# Fitting a nanobody to the loops of a virion structural protein

How do you grip a surface that offers so little to hold? Our site, on a virion structural protein, consisted mostly of loops. One carried an isoleucine, an aspartate and several small polar residues, and another was a run of alanines. A binder had to fit closely against short side chains while compensating polar groups for the water they would lose.

The target had this sequence: MATNFKNALGTCGTAQAVAYTAPAGRGTVITSATFCNITDNSTPNVSVSVTSGGVTKHVLFKAMVPANGTLTLKPEAQIVLKPGDTLNVQASAAAAIDYVISATEL

We began with this nanobody: QVQLVESGGGLVQAGGSLRLSCAASGFDSSRNPMYWYRQAPGKEREWVAAINRFGTYMEYADSVKGRFTISRDNAKNTVYLQMNSLKPEDTAVYYCYVKRGRDYWGQGTQVTVSA

This is the structural model for those sequences.
Amino acid sequence: MATNFKNALGTCGTAQAVAYTAPAGRGTVITSATFCNITDNSTPNVSVSVTSGGVTKHVLFKAMVPANGTLTLKPEAQIVLKPGDTLNVQASAAAAIDYVISATEL
Amino acid sequence: QVQLVESGGGLVQAGGSLRLSCAASGFDSSRNPMYWYRQAPGKEREWVAAINRFGTYMEYADSVKGRFTISRDNAKNTVYLQMNSLKPEDTAVYYCYVKRGRDYWGQGTQVTVSA
């Protein structure tokens, strides 16, 4: 299969929710993820996790995002998702943090 | 001085509709997400709806999805809650809320839904 460049855009809710699902039959590399606090004067936090085979582990846990700031997952530690794995997101406040996830499906 | 003033509450029969308003003053609300909460007698205050600063993302509590709509008019510094298909369980004081370093709450507006 040809390499696919994919993205996923959304807003973090206060419940843990899937932001990206690796498709069947392909491996996926999360090449970047950014979390932008679109508020001027609050510091909500974000949690990011991976679920694989029913097991969930955090990549970020309650990481504070400064007002008008962006938290970027470090590019040197690429996240690999097997088919069916999910990248999940959660924020401490609704409607406050936008995300952009970039991925390569192989 | 940050101030939030809710209005539009009242008594309505089940199945009816109300539209609540939250007028913000003392700050530019268009730079913040805005929230509606409600509190029934003897119960804890619960989140109802959220809207982002641009009015392009809205989120709702499961108990109100499909019946309530949050919106905003940033030119008027005002947030709205359209409540349709009201049920007696929606009876509560409804509060507007914003977090700006600290928490700011309005005084609330009473909504009473009769059978």

All structures and binding effects here came from computation, not from experiment. Numbering is sequential along each chain and follows no antibody scheme.

At the start, all three binding loops met the target. CDR1 reached target residues T39, D40, N41, A94 and A95, CDR2 met T11, I38, D40 and A95, and CDR3 lay against N41. Each candidate was built from the best design so far and compared with it.

## Around the target's aspartate

The first candidate changed R to Y at position 53, in CDR2, and predicted affinity decreased sharply. The arginine had rested against target I38, hydrogen-bonded to its backbone and formed a salt bridge with target D40. Tyrosine cannot supply that positive charge, which may explain the loss, but this candidate could not be placed reliably on the target.

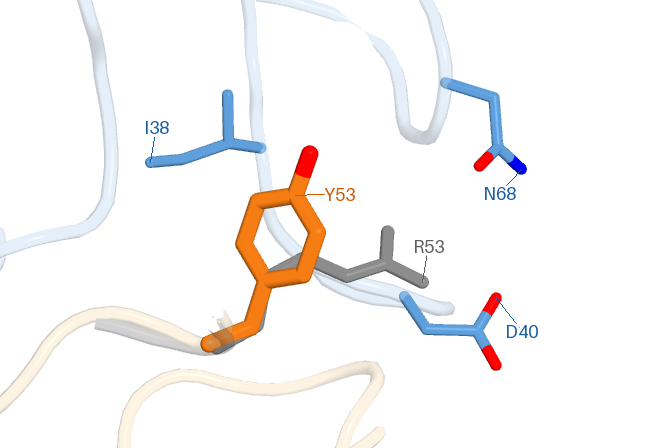
R to Y at position 53 is shown with target I38, D40 and N68, with the old side chain gray, the new one orange and target residues blue. Only one of the repeated predictions is pictured each time, with dashes for its possible hydrogen bonds; the text counts only contacts that most of the models share.

Next came R to G at position 31, in CDR1, and the modelled interface improved greatly. This arginine had also formed a salt bridge with target D40 and lain against it. With glycine, those contacts gave way to a hydrogen bond between the backbones of binder G31 and target D40. Glycine's small size and flexibility plausibly let the main chains approach each other. The substitution was carried forward.

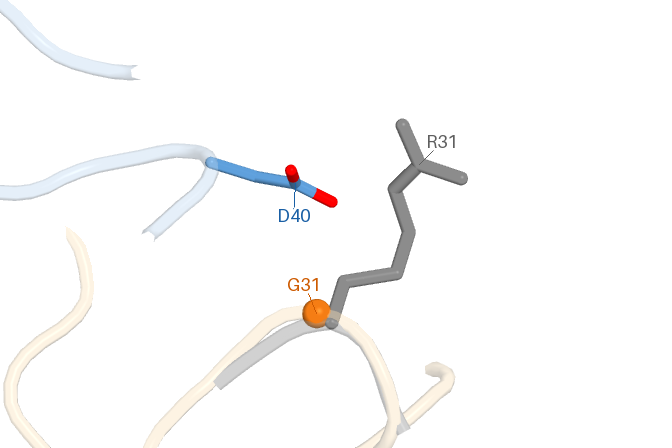
R to G at position 31 is shown beside target D40.

With G31 in place, R to Y at position 53 was tried again, and it gave a far poorer predicted binder. The arginine had still been holding target I38 and D40, and again no dependable binding arrangement emerged with tyrosine. The arginines at 31 and 53 had shared an acidic partner, but they were apparently not equally dispensable.

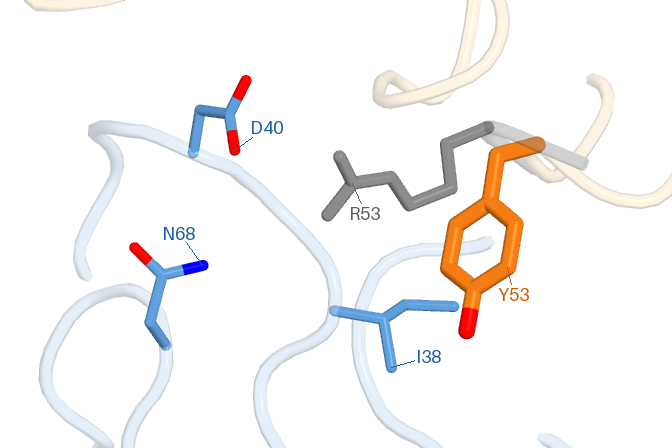
R to Y at position 53 appears with target I38, D40 and N68.

## The CDR2 surface

Changing A to F at position 50 had a strongly negative predicted effect. The alanine had only grazed target A94 and A95, and the candidate had no convincing placement. A light contact need not mean spare room: a phenyl ring was probably too large for this spot.

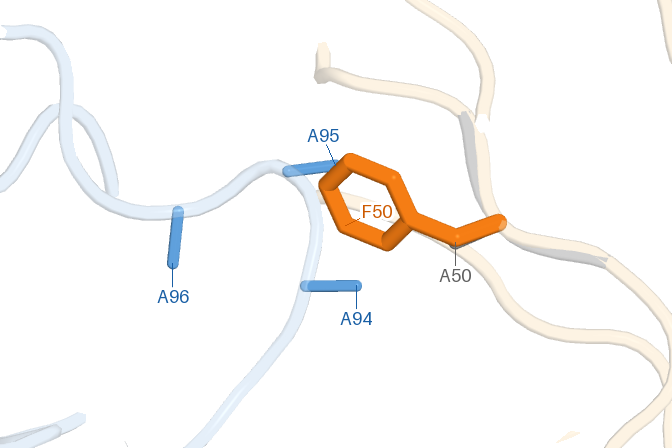
A to F at position 50 is shown with target A94, A95 and A96, with the variant laid onto the earlier design's pose.

One residue along, I to R at position 51 made the modelled interface deteriorate severely. Both side chains had only marginal contact with target A95, and binder K99 even gained a contact with target S42. These contacts did not explain the result.

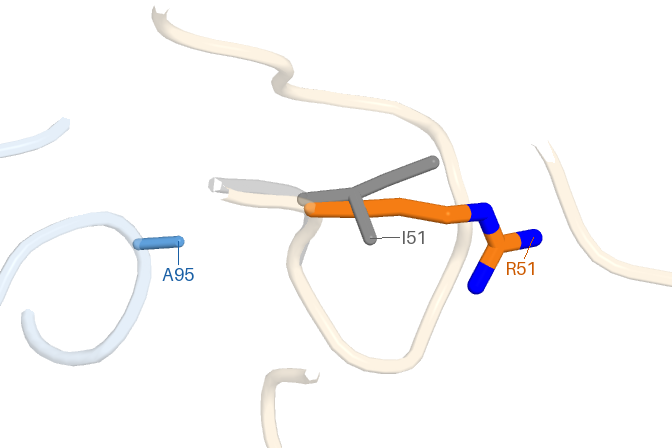
I to R at position 51 is drawn with target A95.

What about R to K at position 53? Predicted affinity decreased steeply. Yet lysine kept the salt bridge with target D40, the contact with target I38 and the hydrogen bond to its backbone, so the types of contact gave no explanation. Taken with the tyrosine results, this suggested that charge alone was insufficient, and that arginine's reach and flat, hydrogen-bonding guanidinium group mattered too.

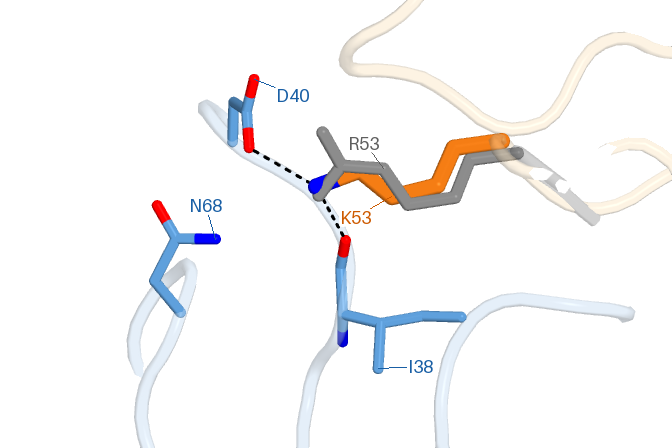
R to K at position 53 is shown among target I38, D40 and N68.

## The target's asparagine and its alanine loop

In CDR3, the substitution of R to Y at position 100 produced a better predicted binder. In the best design so far, the arginine had lain against target N41 and hydrogen-bonded to it. Tyrosine kept the packing without the bond, while binder N32 settled against target N41 and binder K99 against target S42. The benefit may therefore have come from a closer fit across the neighbourhood. Y100 was carried forward alongside G31.

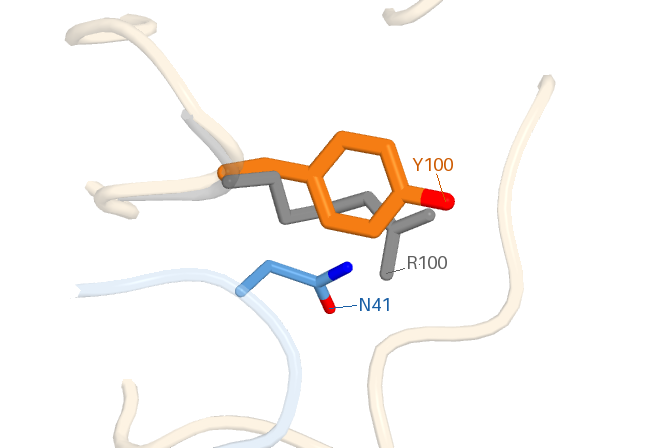
R to Y at position 100 appears beside target N41.

For Y to F at position 57, in CDR2, the predicted effect was negative. Phenylalanine lay against target T11 and A95 just as tyrosine had, although binder N32 lost its packing against target N41. The hydroxyl had no identified hydrogen bond to the target, so its contribution may have been indirect.

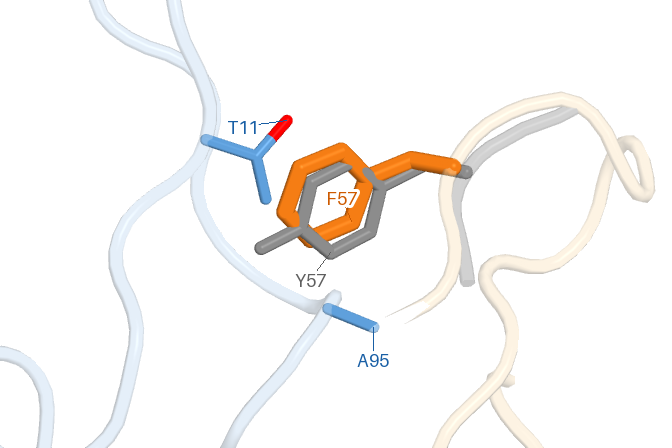
Y to F at position 57 is drawn with target T11 and A95.

The same chemical change in CDR1, Y to F at position 35, gave a much poorer predicted binder. The ring still touched target A94, but the hydrogen bond to that residue's backbone disappeared with the hydroxyl, and this was the likely cause. Remember that an alanine loop, for all its nonpolar side chains, still offers polar partners along its main chain.

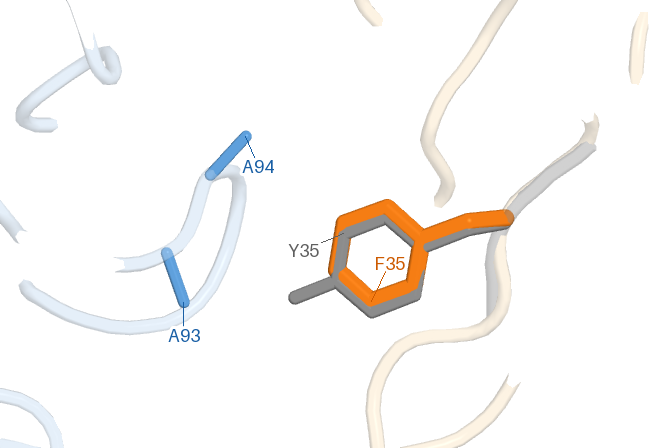
Y to F at position 35 is shown with target A93 and A94.

With G to A at position 101, in CDR3, predicted affinity decreased. The main-chain hydrogen bond with target N41 survived, but binder N32 no longer nestled against that asparagine. Perhaps the added methyl group restricted the loop enough to disturb the fit nearby.

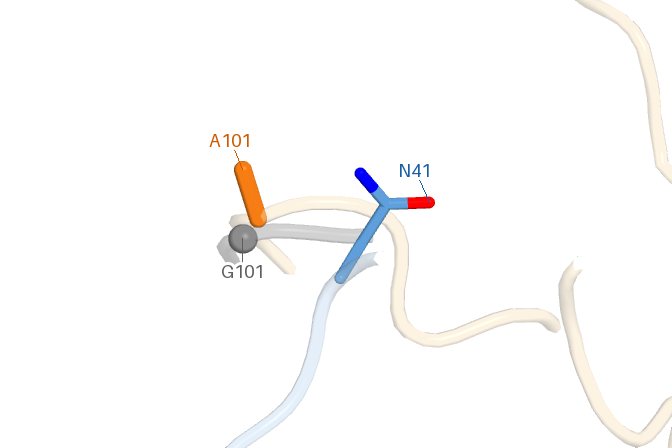
G to A at position 101 appears next to target N41.

Another candidate changed Y to L at position 35, and the modelled interface deteriorated greatly. Where tyrosine had both touched and hydrogen-bonded to target A94, leucine made no lasting contact. Packing was also lost between binder N32 and target N41, and between binder K99 and target S42. Leucine seemed to lack the necessary reach as well as the hydroxyl.

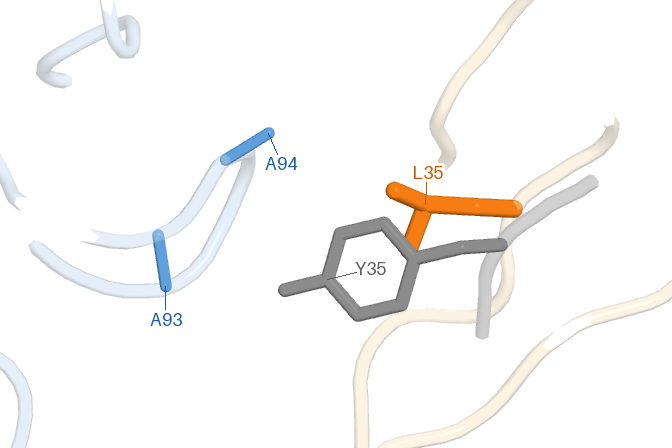
Y to L at position 35 is drawn beside target A93 and A94.

## The polar loop and the patch around target T11

The predicted effect of N to P at position 32, in CDR1, was strongly negative. The asparagine had fitted against target N41 and hydrogen-bonded to its backbone and side chain, whereas proline merely brushed target D40. Binder S29 gained a hydrogen bond to D40 and binder Y100 came to rest against it, but G31 lost its backbone bond there. Proline has no amide side chain and constrains the main chain, so it probably both removed the hold on N41 and reshaped CDR1.

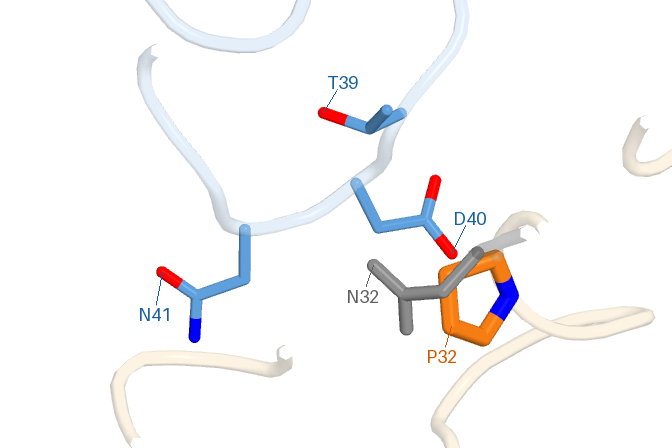
N to P at position 32 is shown with target T39, D40 and N41.

Changing Y to V at position 57 yielded a poorer predicted binder. Valine still met target T11 but no longer met target A95, and binder N32 lost its packing against target N41. The shorter side chain apparently could not span the patch that the ring had covered.

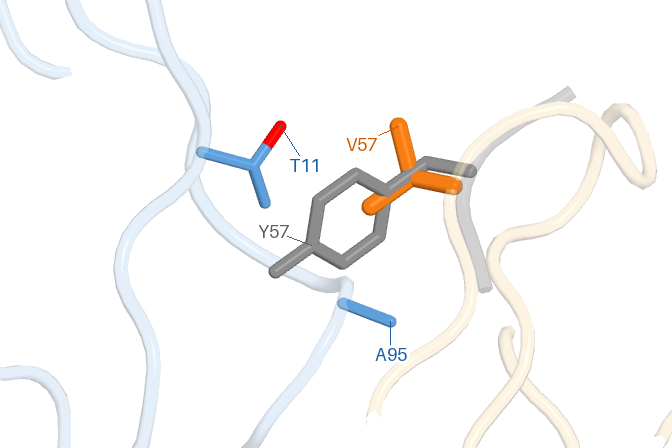
Y to V at position 57 appears with target T11 and A95.

Then came G to D at position 31, and predicted affinity decreased sharply. The backbone hydrogen bond with target D40 remained, but the new aspartate now pressed against D40, bringing negative charges together. Binder N32 also lost packing and a hydrogen bond with target N41. Repulsion was a likely contributor, although charge could hardly be the whole story, since glycine had also outperformed the positive arginine.

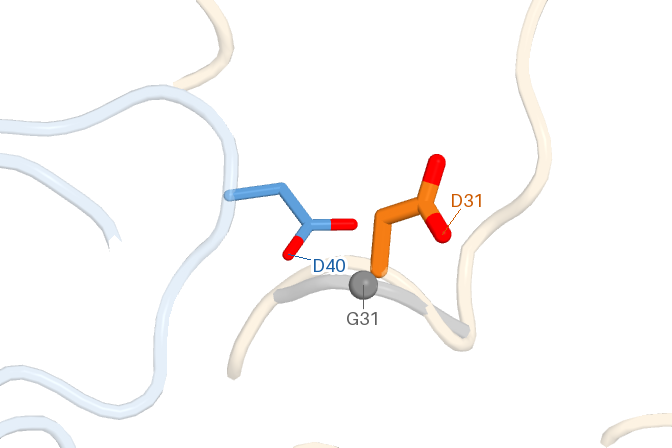
G to D at position 31 is drawn next to target D40.

With Y to T at position 57, the modelled interface deteriorated. Like valine, threonine retained the contact with target T11 and gave up the one with target A95. Binder E59 gained a hydrogen bond to the backbone of A95, but that apparently did not make up for the missing tyrosine.

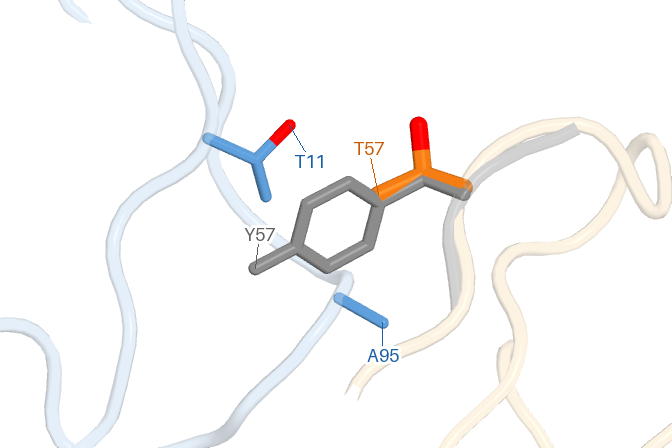
Y to T at position 57 is shown beside target T11 and A95.

The substitution of Y to W at position 57 had a large negative predicted effect. Tryptophan reached both target T11 and A95, but binder N32 and K99 lost their packing against target N41 and S42, respectively. The larger ring may have shifted how the nanobody sat. Across the replacements here, tyrosine's combination of size and hydroxyl seemed to suit the patch best.

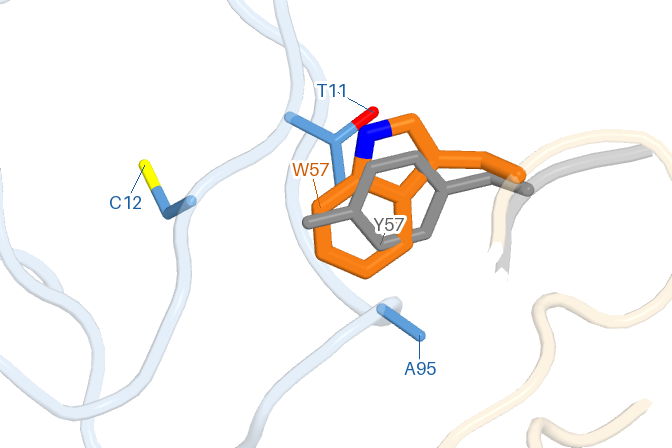
Y to W at position 57 appears among target T11, C12 and A95.

## Around target A94 and A95

In CDR2, N to M at position 52 made a far poorer predicted binder. The asparagine had sat against target A95, and with methionine the complex could not be modelled with confidence. A longer, nonpolar side chain may not have fitted there, but there were no trustworthy new contacts to confirm this.

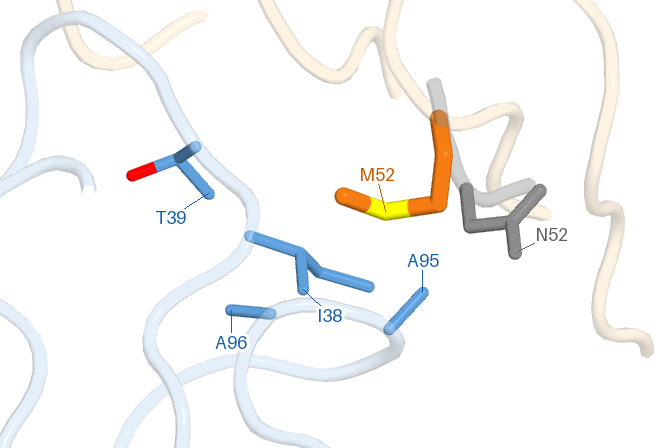
N to M at position 52 is drawn with target I38, T39, A95 and A96.

Further along CDR2, E to Y at position 59 decreased predicted affinity greatly. The glutamate had only skimmed target C12, G13 and A94, and the candidate's position on the target was uncertain. Such faint contacts did not account for the loss, though, as at position 50, an aromatic ring may have been too bulky.

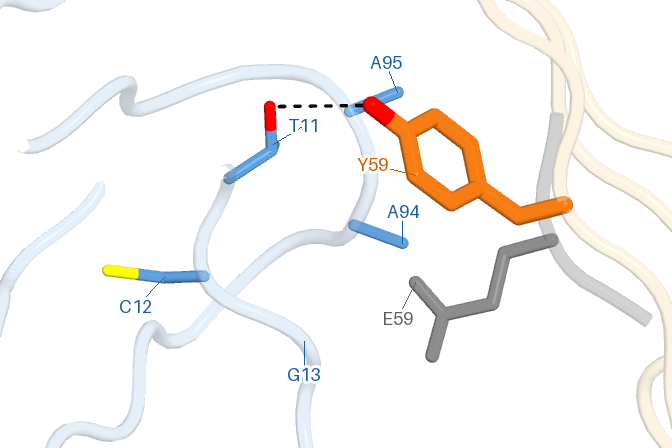
E to Y at position 59 is shown with target T11, C12, G13, A94 and A95.

In CDR1, P to I at position 33 caused the modelled interface to deteriorate severely. Proline had rested against target T39 and A95, bridging the polar loop and the alanine loop. Isoleucine gave no reliable binding arrangement. Both residues are nonpolar, so proline's compact shape and its restraint on the backbone were probably what counted.

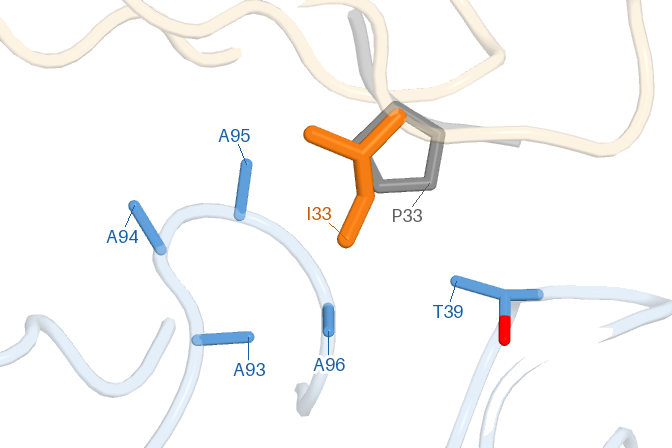
P to I at position 33 appears with target T39, A93, A94, A95 and A96.

## The whole interface

The best design overall combined R to G at position 31 with R to Y at position 100. It was a far better predicted binder than the starting nanobody, and its interface was modelled with confidence.

Its sequence was: QVQLVESGGGLVQAGGSLRLSCAASGFDSSGNPMYWYRQAPGKEREWVAAINRFGTYMEYADSVKGRFTISRDNAKNTVYLQMNSLKPEDTAVYYCYVKYGRDYWGQGTQVTVSA

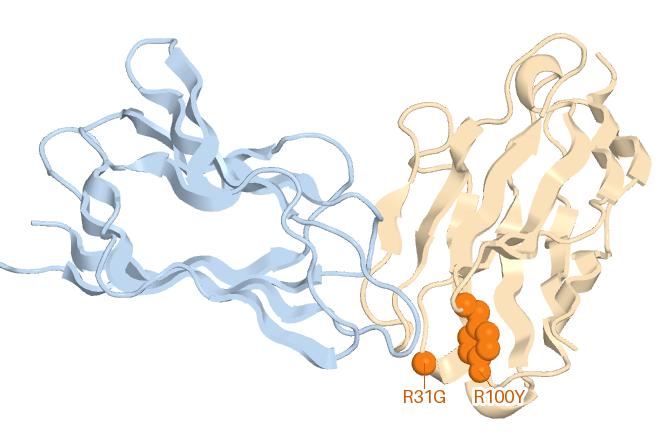
The whole final complex is shown with the target in pale blue, the binder in pale orange and the side chains that differ from the start as orange spheres.

So what did this target want from a binder? Along its polar loop, the predictions favored close backbone contact, with glycines at binder positions 31 and 101 bonding to the main chain of target D40 and N41. They favored asparagine at 32 to hydrogen-bond with N41 and tyrosine at 100 to lie against it. At 53 they favored arginine specifically, joining target I38 and D40. Binder F54 and K99 added packing against target I38 and S42, though neither was varied.

Along the alanine loop, the predictions favored tyrosine at binder position 35, with its hydroxyl reaching the backbone of target A94. They also favored a compact proline at 33 and asparagine at 52 against target A95, and tyrosine at 57 spanning target T11 and A95.

They disfavored an acid facing D40, proline at binder position 32, arginine at 51, and added bulk at 50, 52, 57 or 59. Even conservative substitutions, such as lysine for arginine or phenylalanine for tyrosine, carried a predicted cost. On this surface, the predictions favored side chains that fitted closely and hydrogen bonds that reached the target's backbone.